# Substitutions in a minibinder against restriction endonuclease subunit R

The target is restriction endonuclease subunit R from a Bacteroidota bacterium, possibly a single domain of it.

Target sequence: MFDALNFPSYSFQIQEADRKKMIFDVVRKKFVILTPEEWVRQHVLHHLIYDKAYSASLLAVETGIKFQGMIRRCDIVAYKNNEPYLLVECKAPHILLSPEVVAQIARYQSVLKVPYLFISNGIRHLCLKRNETGRIEMCEEIPHFL

Starting design, 65 residues: MSEEEKEEREEVKEFYISFAFWFYRYFSKDPDYEAVGIEIGDDYVRVYLREKGKNEVFTFDFDEQ

The two are predicted to dock like this:
């Protein structure tokens, strides 16, 4: 059993196959291997869908986004108005969101002009937005989809 | 380079500069780190951090990839 995370409680479908725990991914509609990072990812997906009103059909998991002829791999992308709206990067709970980790994620994501970035190891969460003057600031929570 | 490409590169530059300043401010308030300085170059921004109680300074570069 994986540790409790700093999220609301959700109902997950967990089963065992070939001596490995599997968790149902509500976006990809299939069971995937339950790793510590996958535990975080599934919590973020449930949070988006059930607490923030994002539609599963507008979420993509472990996908690529093209920018300037290059493909950038993202853990979760939420789309709004046919554009990437929120990028999520998930880390396993034991990985601290240290300056090195945050800087690596920021450098990777800096070329994607997306309004919101959410970084989580399931215990600590960083939500960043690009405000009206183009400046990066923290927000208290992931924006409700509305 | 086209006008569209120049505008996109300037937008990316504005983004990583803004992110670097946020990064500097955020970790300057962290209980375990101190922000030592920030350097703005032609094609990068460099943030200098140190762990509190230690002498080693770490650098973090923000640029377009």
């Amino acid at each position: 059993m994986f540790d409790a995370l700093n999220f609301p409680s959700y109902s997950f479908q967990i089963q065992e196959a070939d001596r490995k725990k599997m968790i149902f991914d509500v976006v990809r509609k299939k069971f995937v291997i339950l790793t510590p990072e996958e535990w975080v990812r599934q919590h973020v997906l449930h949070h988006l869908i059930y607490d923030k009103a994002y539609s599963a059909s507008l979420l993509a998991v472990e996908t690529g986004i093209k920018f300037q002829g290059m493909i950038r791999r993202c853990d979760i992308v939420a789309y709004k108005n046919n554009e990437p709206y929120l990028l999520v990067e998930c880390k396993a709970p034991h990985i601290l969101l240290s300056p090195e980790v945050v800087a690596q994620i920021a450098r990777y994501q800096s070329v994607l002009k997306v309004p919101y970035l959410f970084i989580s190891n399931g215990i600590r969460h960083l939500c960043l937005k690009r405000n009206e003057t183009g400046r990066i600031e923290m927000c208290e929570e992931i924006p409700h989809f509305l | 380079m086209s006008e569209e490409e120049k505008e996109e590169r300037e937008e990316v530059k504005e983004f990583y500069i803004s992110f670097a300043f946020w990064f500097y401010r955020y970790f300057s308030k962290d209980p375990d780190y101190e922000a030592v300085g920030i350097e703005i170059g032609d094609d990068y921004v460099r943030v200098y951090l140190r762990e509190k109680g230690k002498n080693e300074v770490f650098t973090f570069d923000f640029d377009e990839q």

All structures and binding outcomes here are computed predictions, not measurements.

The binder's first helix lays Phe15, Phe19, Trp22, Phe23, Tyr26 and Phe27 across a largely nonpolar surface, formed by the target's helix from Pro99 to Ser110 and its strand residues Leu126, Leu128, Ile136 and Met138. Binder Glu11 forms a salt bridge with target Lys113, and binder Ser18 hydrogen-bonds to the target's Ile136 backbone. From the binder's third strand, Phe60 rests on target Pro99, Glu100 and Ala103.

## Round 1: F27W and D63N

With F27W and D63N in place, the binder is predicted to bind better. Trp27 covers the same target residues as the phenylalanine, Ser98, Pro99 and Val102, perhaps more fully with its larger ring. In the binder's loop, Asp63 only grazes target Ser110, and Asn63 has no stable partner. Binder Ser18 adds a hydrogen bond to the target's Gly134 backbone. Both substitutions carry forward in the current lead.

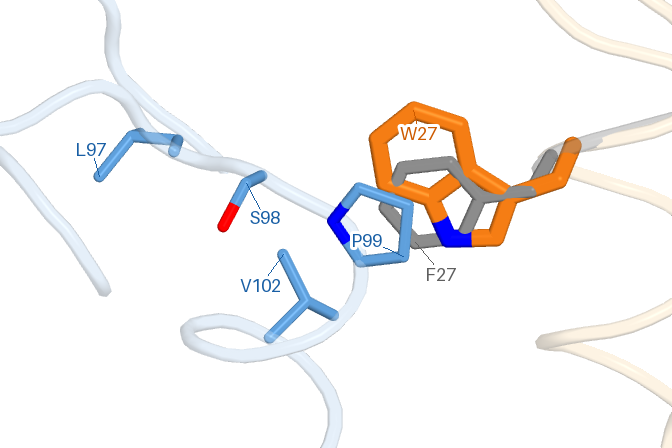
F27W beside target Ser98, Pro99 and Val102, with the old side chain gray, the new one orange and target residues blue. In every panel, a dashed line is a polar contact in that particular model; some don't hold up in repeat predictions, and the text doesn't count them.

## Round 2: F19W and Y26M

Predicted binding after F19W and Y26M is sharply reduced. Trp19 keeps target Ala106 and Leu128 and adds Ser110 and Ile136, while Met26 adds target Val102. However, binder Glu11 loses its salt bridge to target Lys113. The bulkier indole may displace the helix, so wider contact need not mean better fit.

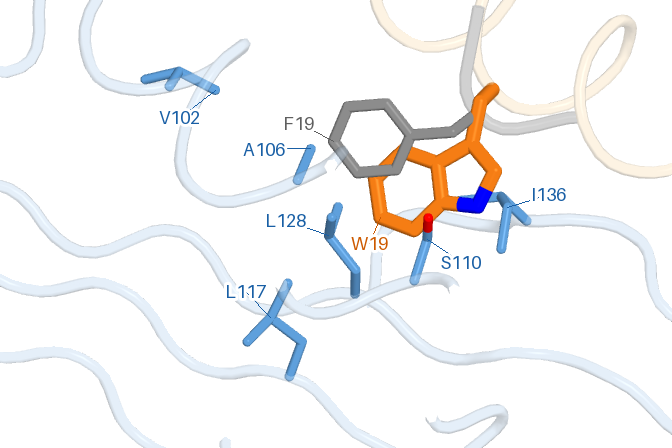
F19W among target Ala106, Ser110, Leu128 and Ile136.

## Round 3: V12I and F15Q

V12I with F15Q is modelled as lowering affinity. Ile12 stays on target Phe67 and trades Ser110 for Val111. Gln15 retains target Ser110 and Arg130 and reaches Lys113, but leaves Gln109 and Ile136. A polar amide is probably a poor replacement for a ring covering that isoleucine.

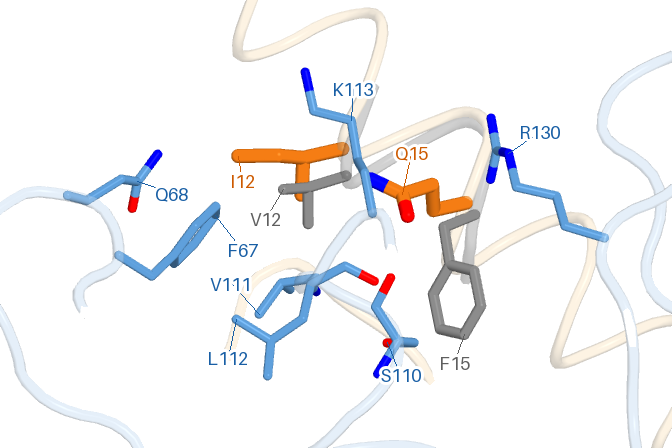
V12I and F15Q near target Phe67, Ser110, Val111 and Arg130.

## Round 4: E11D, F23M and W27F

For E11D, F23M and W27F together, computed binding moves downward. Asp11 preserves the salt bridge to target Lys113. Met23 keeps target Pro99 and Ala103 but releases Val102, and Phe27 touches the same residues as the tryptophan. Shrinking both neighbours may leave this patch less well covered.

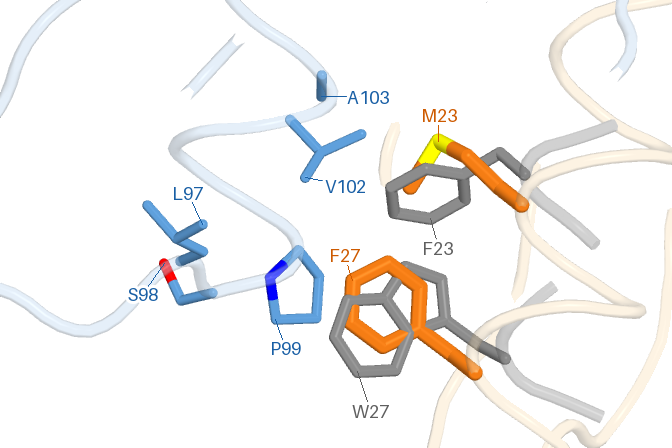
F23M and W27F over target Pro99, Val102 and Ala103.

## Round 5: R9S and W27V

The prediction for R9S with W27V is a large loss of affinity, and the binder cannot be placed reliably. Arg9 only brushes target Gln68 in the current lead, so the likelier cause is that valine is too short to replace Trp27 over target Ser98, Pro99 and Val102.

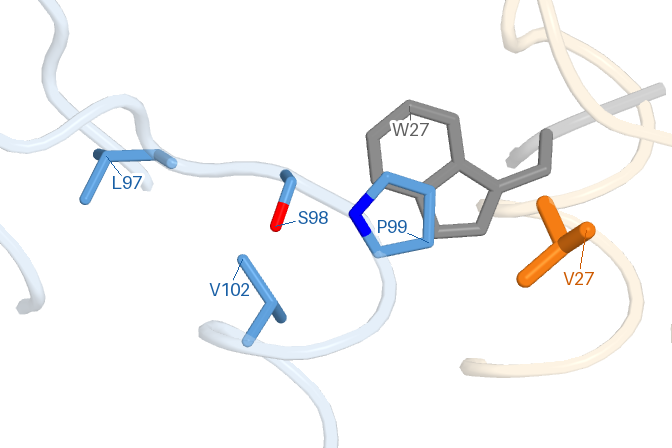
W27V with target Ser98, Pro99 and Val102.

## Round 6: E11T and F23V

With E11T and F23V, predicted binding comes out far weaker than for the current lead. No dependable pose emerges. Threonine cannot form the salt bridge to target Lys113, and a short, branched valine probably falls short of target Pro99, Val102 and Ala103, which Phe23 covers.

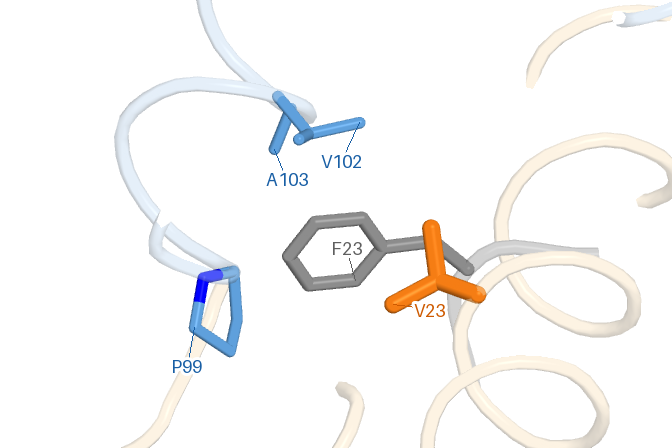
F23V with target Pro99, Val102 and Ala103.

## Round 7: E11D and W22L

Carrying E11D and W22L, the binder is expected to bind much worse. Leu22 keeps target Ile136 and Met138 and gains Glu137, but gives up Val102, Leu126 and Leu128. Asp11 loses target Lys113, and binder Phe23 slips off target Val102. The helix seems to settle differently, and neither substitution can be blamed alone.

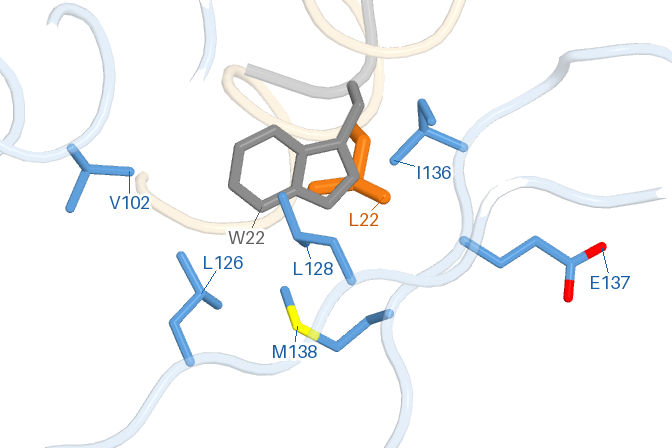
W22L among target Val102, Leu128, Ile136 and Met138.

## Round 8: F15E and S18D

After F15E and S18D, modelled binding is greatly reduced. Glu15 touches only target Lys113, abandoning Gln109, Ser110, Arg130 and Ile136. Asp18 gains a salt bridge to target Arg130 but loses the serine's hydrogen bonds to the Gly134 and Ile136 backbone. Charge pairing apparently cannot replace that close fit.

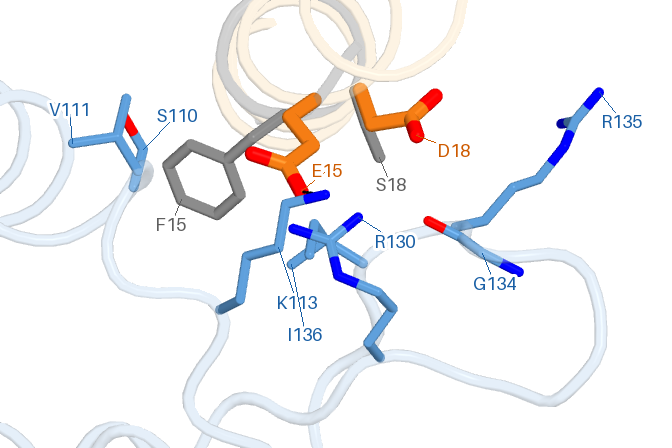
F15E and S18D near target Lys113, Arg130, Gly134 and Ile136.

## Round 9: E11K and F60I

The E11K and F60I variant is predicted to reduce affinity. Lys11 sets a positive charge near target Lys113, ending the salt bridge. Ile60 holds only target Glu100, whereas the phenylalanine also covers Pro99 and Ala103. Either loss could account for the decline.

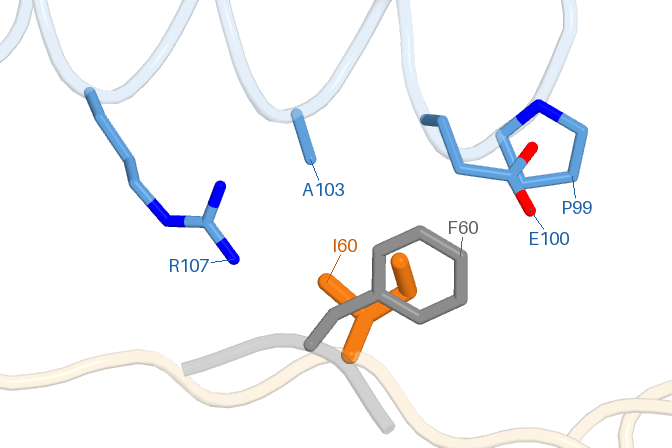
F60I beside target Pro99, Glu100 and Ala103.

## Round 10: E11D, V12L and F23M

With E11D, V12L and F23M, the computed direction of binding is upward. Asp11 keeps the salt bridge to target Lys113, Leu12 leaves target Phe67, and Met23 touches only target Pro99. Elsewhere, binder Tyr16 meets target Arg107, and binder Phe58 takes over target Pro99 and Glu100 from binder Phe60.

The substituted residues themselves lose contact, so the benefit may lie in this repacking. Round 4 shares E11D and F23M, which points to Leu12 or the retained Trp27 as the difference. This variant becomes the current lead.

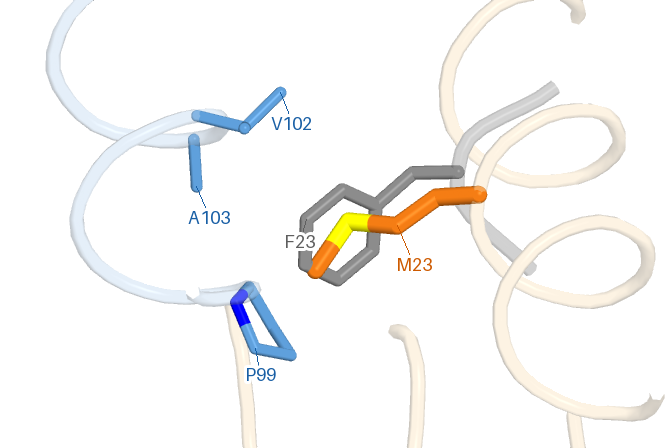
F23M beside target Pro99, Val102 and Ala103.

## Round 11: E8D and S18A

The predicted outcome of E8D with S18A is a loss of affinity. The shorter Asp8 drops the hydrogen bond to target Gln68. Ala18 still touches target Ile136 but has no hydroxyl to bond with its backbone. These lost polar links plausibly explain the result.

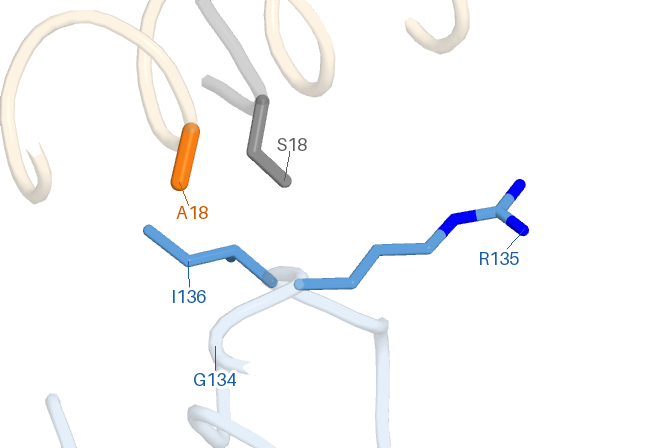
S18A against target Gly134, Arg135 and Ile136.

## Round 12: E8T and F19M

With E8T and F19M, binding is computed to be far weaker than for the current lead, and the pose is uncertain. Thr8 may not reach target Gln68, and a flexible methionine probably fills the space among target Val102, Ala106, Leu128 and Ile136 less well than Phe19.

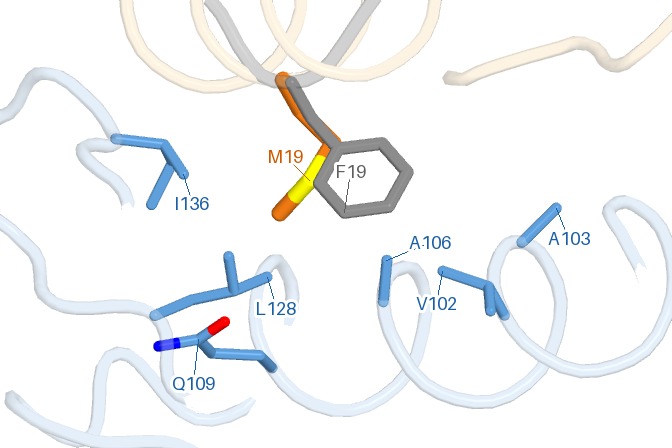
F19M among target Val102, Ala106, Leu128 and Ile136.

## Round 13: S18A, M23Y and F60Y

With S18A, M23Y and F60Y in place, the binder is predicted to bind much worse. There is no trustworthy pose to inspect. Ala18 cannot hydrogen-bond to target Ile136, and the tyrosines may force hydroxyls against target Pro99 and Ala103, but these effects cannot be separated.

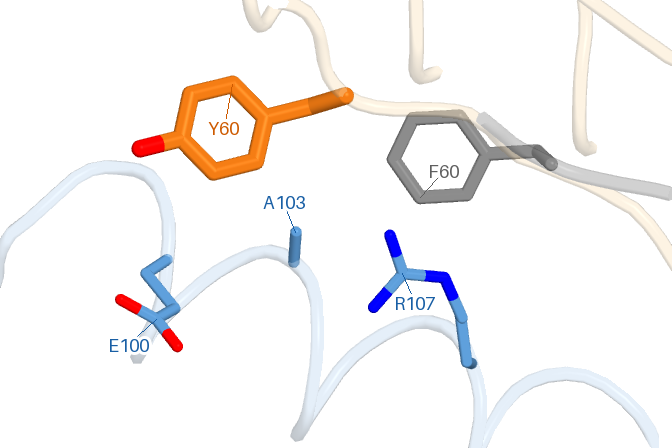
F60Y near target Glu100, Ala103 and Arg107, with the variant laid onto the earlier design's pose.

## Round 14: D11G and F19L

Expected binding after D11G and F19L is reduced. Gly11 forfeits the salt bridge to target Lys113, and glycine also tends to loosen helices. Leu19 retains target Ala106 but loses Val102, Leu128 and Ile136, suggesting it is too small to span from the target's helix to its strands.

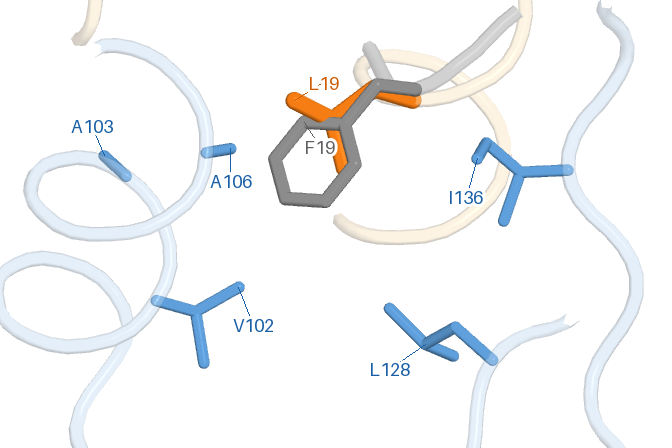
F19L with target Val102, Ala106, Leu128 and Ile136.

## Round 15: M23F and W27F

Restoring the starting residues through M23F and W27F is modelled as strongly reducing affinity. Phe23 regains target Val102 and Ala103, and Phe27 keeps the tryptophan's partners. However, binder Tyr16 leaves target Arg107 and binder Phe58 leaves target Pro99 and Glu100, undoing the repacking of round 10. That reversal and the smaller ring at position 27 may both contribute.

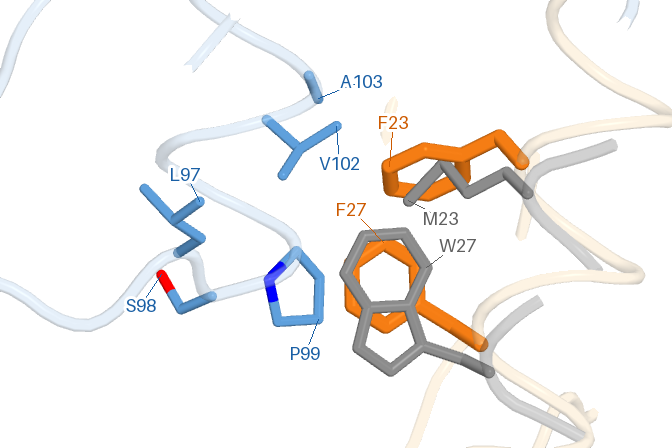
M23F and W27F over target Ser98, Pro99, Val102 and Ala103.

## Round 16: F19L and F60M

For F19L with F60M, predicted binding moves steeply downward. Leu19 again holds only target Ala106. Met60 keeps target Ala103 but shifts from Arg107 to Pro99 and Glu100, and binder Thr59 loses its backbone hydrogen bond to target Arg107, which binder Asp61 picks up. A shifted strand may compound the underfilled centre.

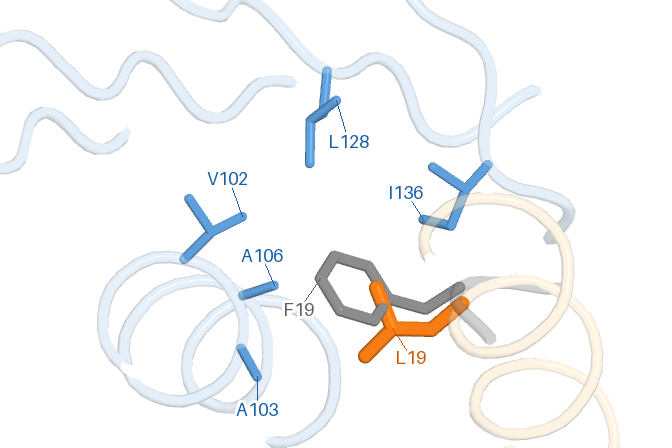
F19L amid target Val102, Ala103, Ala106, Leu128 and Ile136.

## Round 17: F15L and S18I

The prediction for F15L with S18I is a large loss of affinity, without a credible pose. Leucine offers less surface than Phe15 to target Ser110, Arg130 and Ile136. Isoleucine cannot make the serine's hydrogen bond to target Ile136 and may crowd that strand.

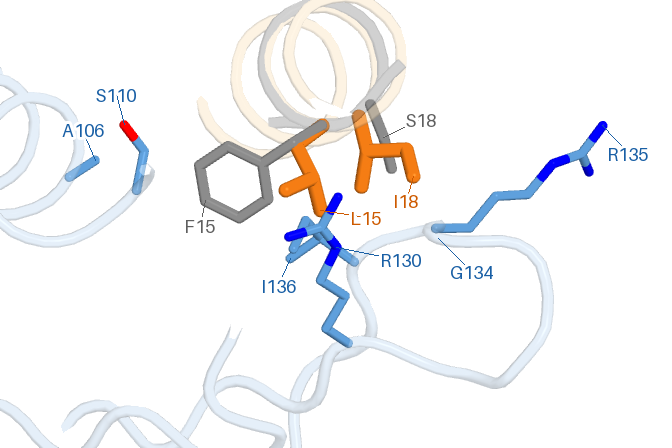
F15L and S18I near target Ser110, Arg130 and Ile136, with the variant laid onto the earlier design's pose.

## Round 18: W22L and E56L

With W22L and E56L, predicted binding comes out stronger than for the current lead. Leu22 keeps target Leu128 and exchanges Val102 and Ile136 for Glu137 and Met138. Binder Asp11 gains a salt bridge to target Arg130 and a hydrogen bond to the Gly134 backbone. On the third strand, Leu56 only skims target Glu100, but replacing the glutamate may ease repulsion.

W22L also features in round 7's steep decline, where it loses target Leu128, so its value probably depends on the surrounding residues. Both substitutions join the current lead.

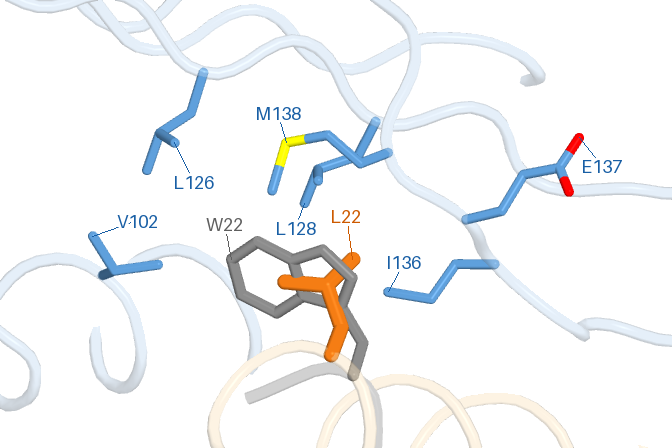
W22L beside target Leu128, Ile136, Glu137 and Met138.

## Round 19: V36I and I40E

With V36I and I40E in place, the binder is predicted to bind about the same. Both positions lie on its first strand, with no lasting target contact before or after, which fits the neutral result. Neither is carried forward.

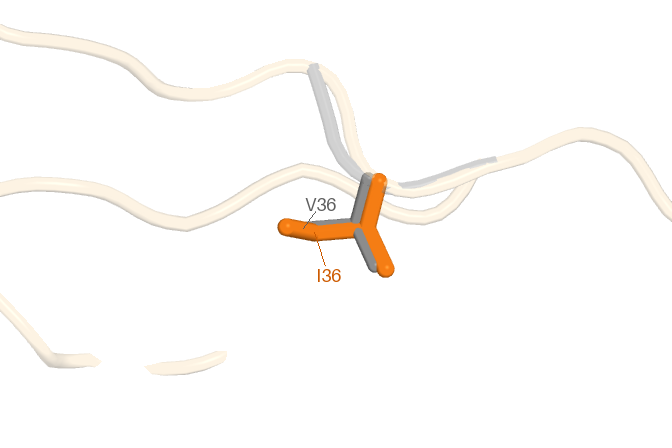
V36I, with no target residue close enough to be drawn.

## What the predictions favor

The best design is that of round 18, carrying E11D, V12L, W22L, F23M, F27W, E56L and D63N. Its modelled interface is confident, and it is predicted to bind far better than the start.

Final sequence: MSEEEKEEREDLKEFYISFAFLMYRYWSKDPDYEAVGIEIGDDYVRVYLREKGKNLVFTFDFNEQ

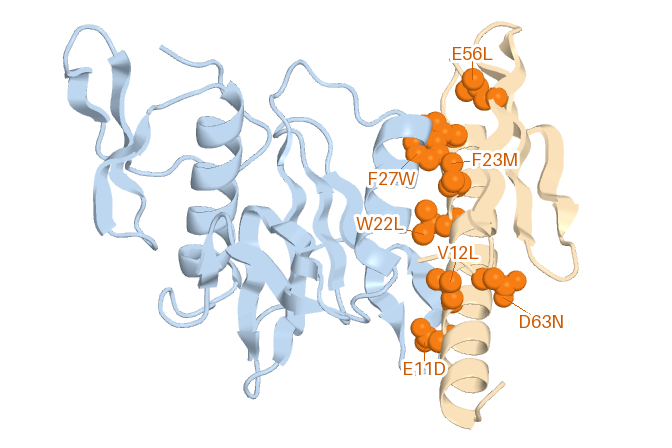
The final complex, with the target pale blue, the binder pale orange and side chains that differ from the start as orange spheres.

Every round combines substitutions, so preferences at single positions are inferences. The predictions favor a nonpolar helix face with Phe15 against target Ser110, Arg130 and Ile136, Phe19 between target Ala106 and Ile136, and Trp27 over target Pro99 and Val102. Leu22 and Met23 suit this face in the right combination. On the binder's third strand, Phe58 and Phe60 cover the target's helix from Pro99 to Arg107.

Among polar contacts, the models prefer a small hydroxyl at binder position 18 for the target's Ile136 backbone, and an acid at position 11 near target Lys113 and Arg130. They argue against smaller or polar side chains at binder positions 15 and 27, replacing Ser18, Phe19 or Phe60, valine or tyrosine at 23, and removing or reversing the charge at 11.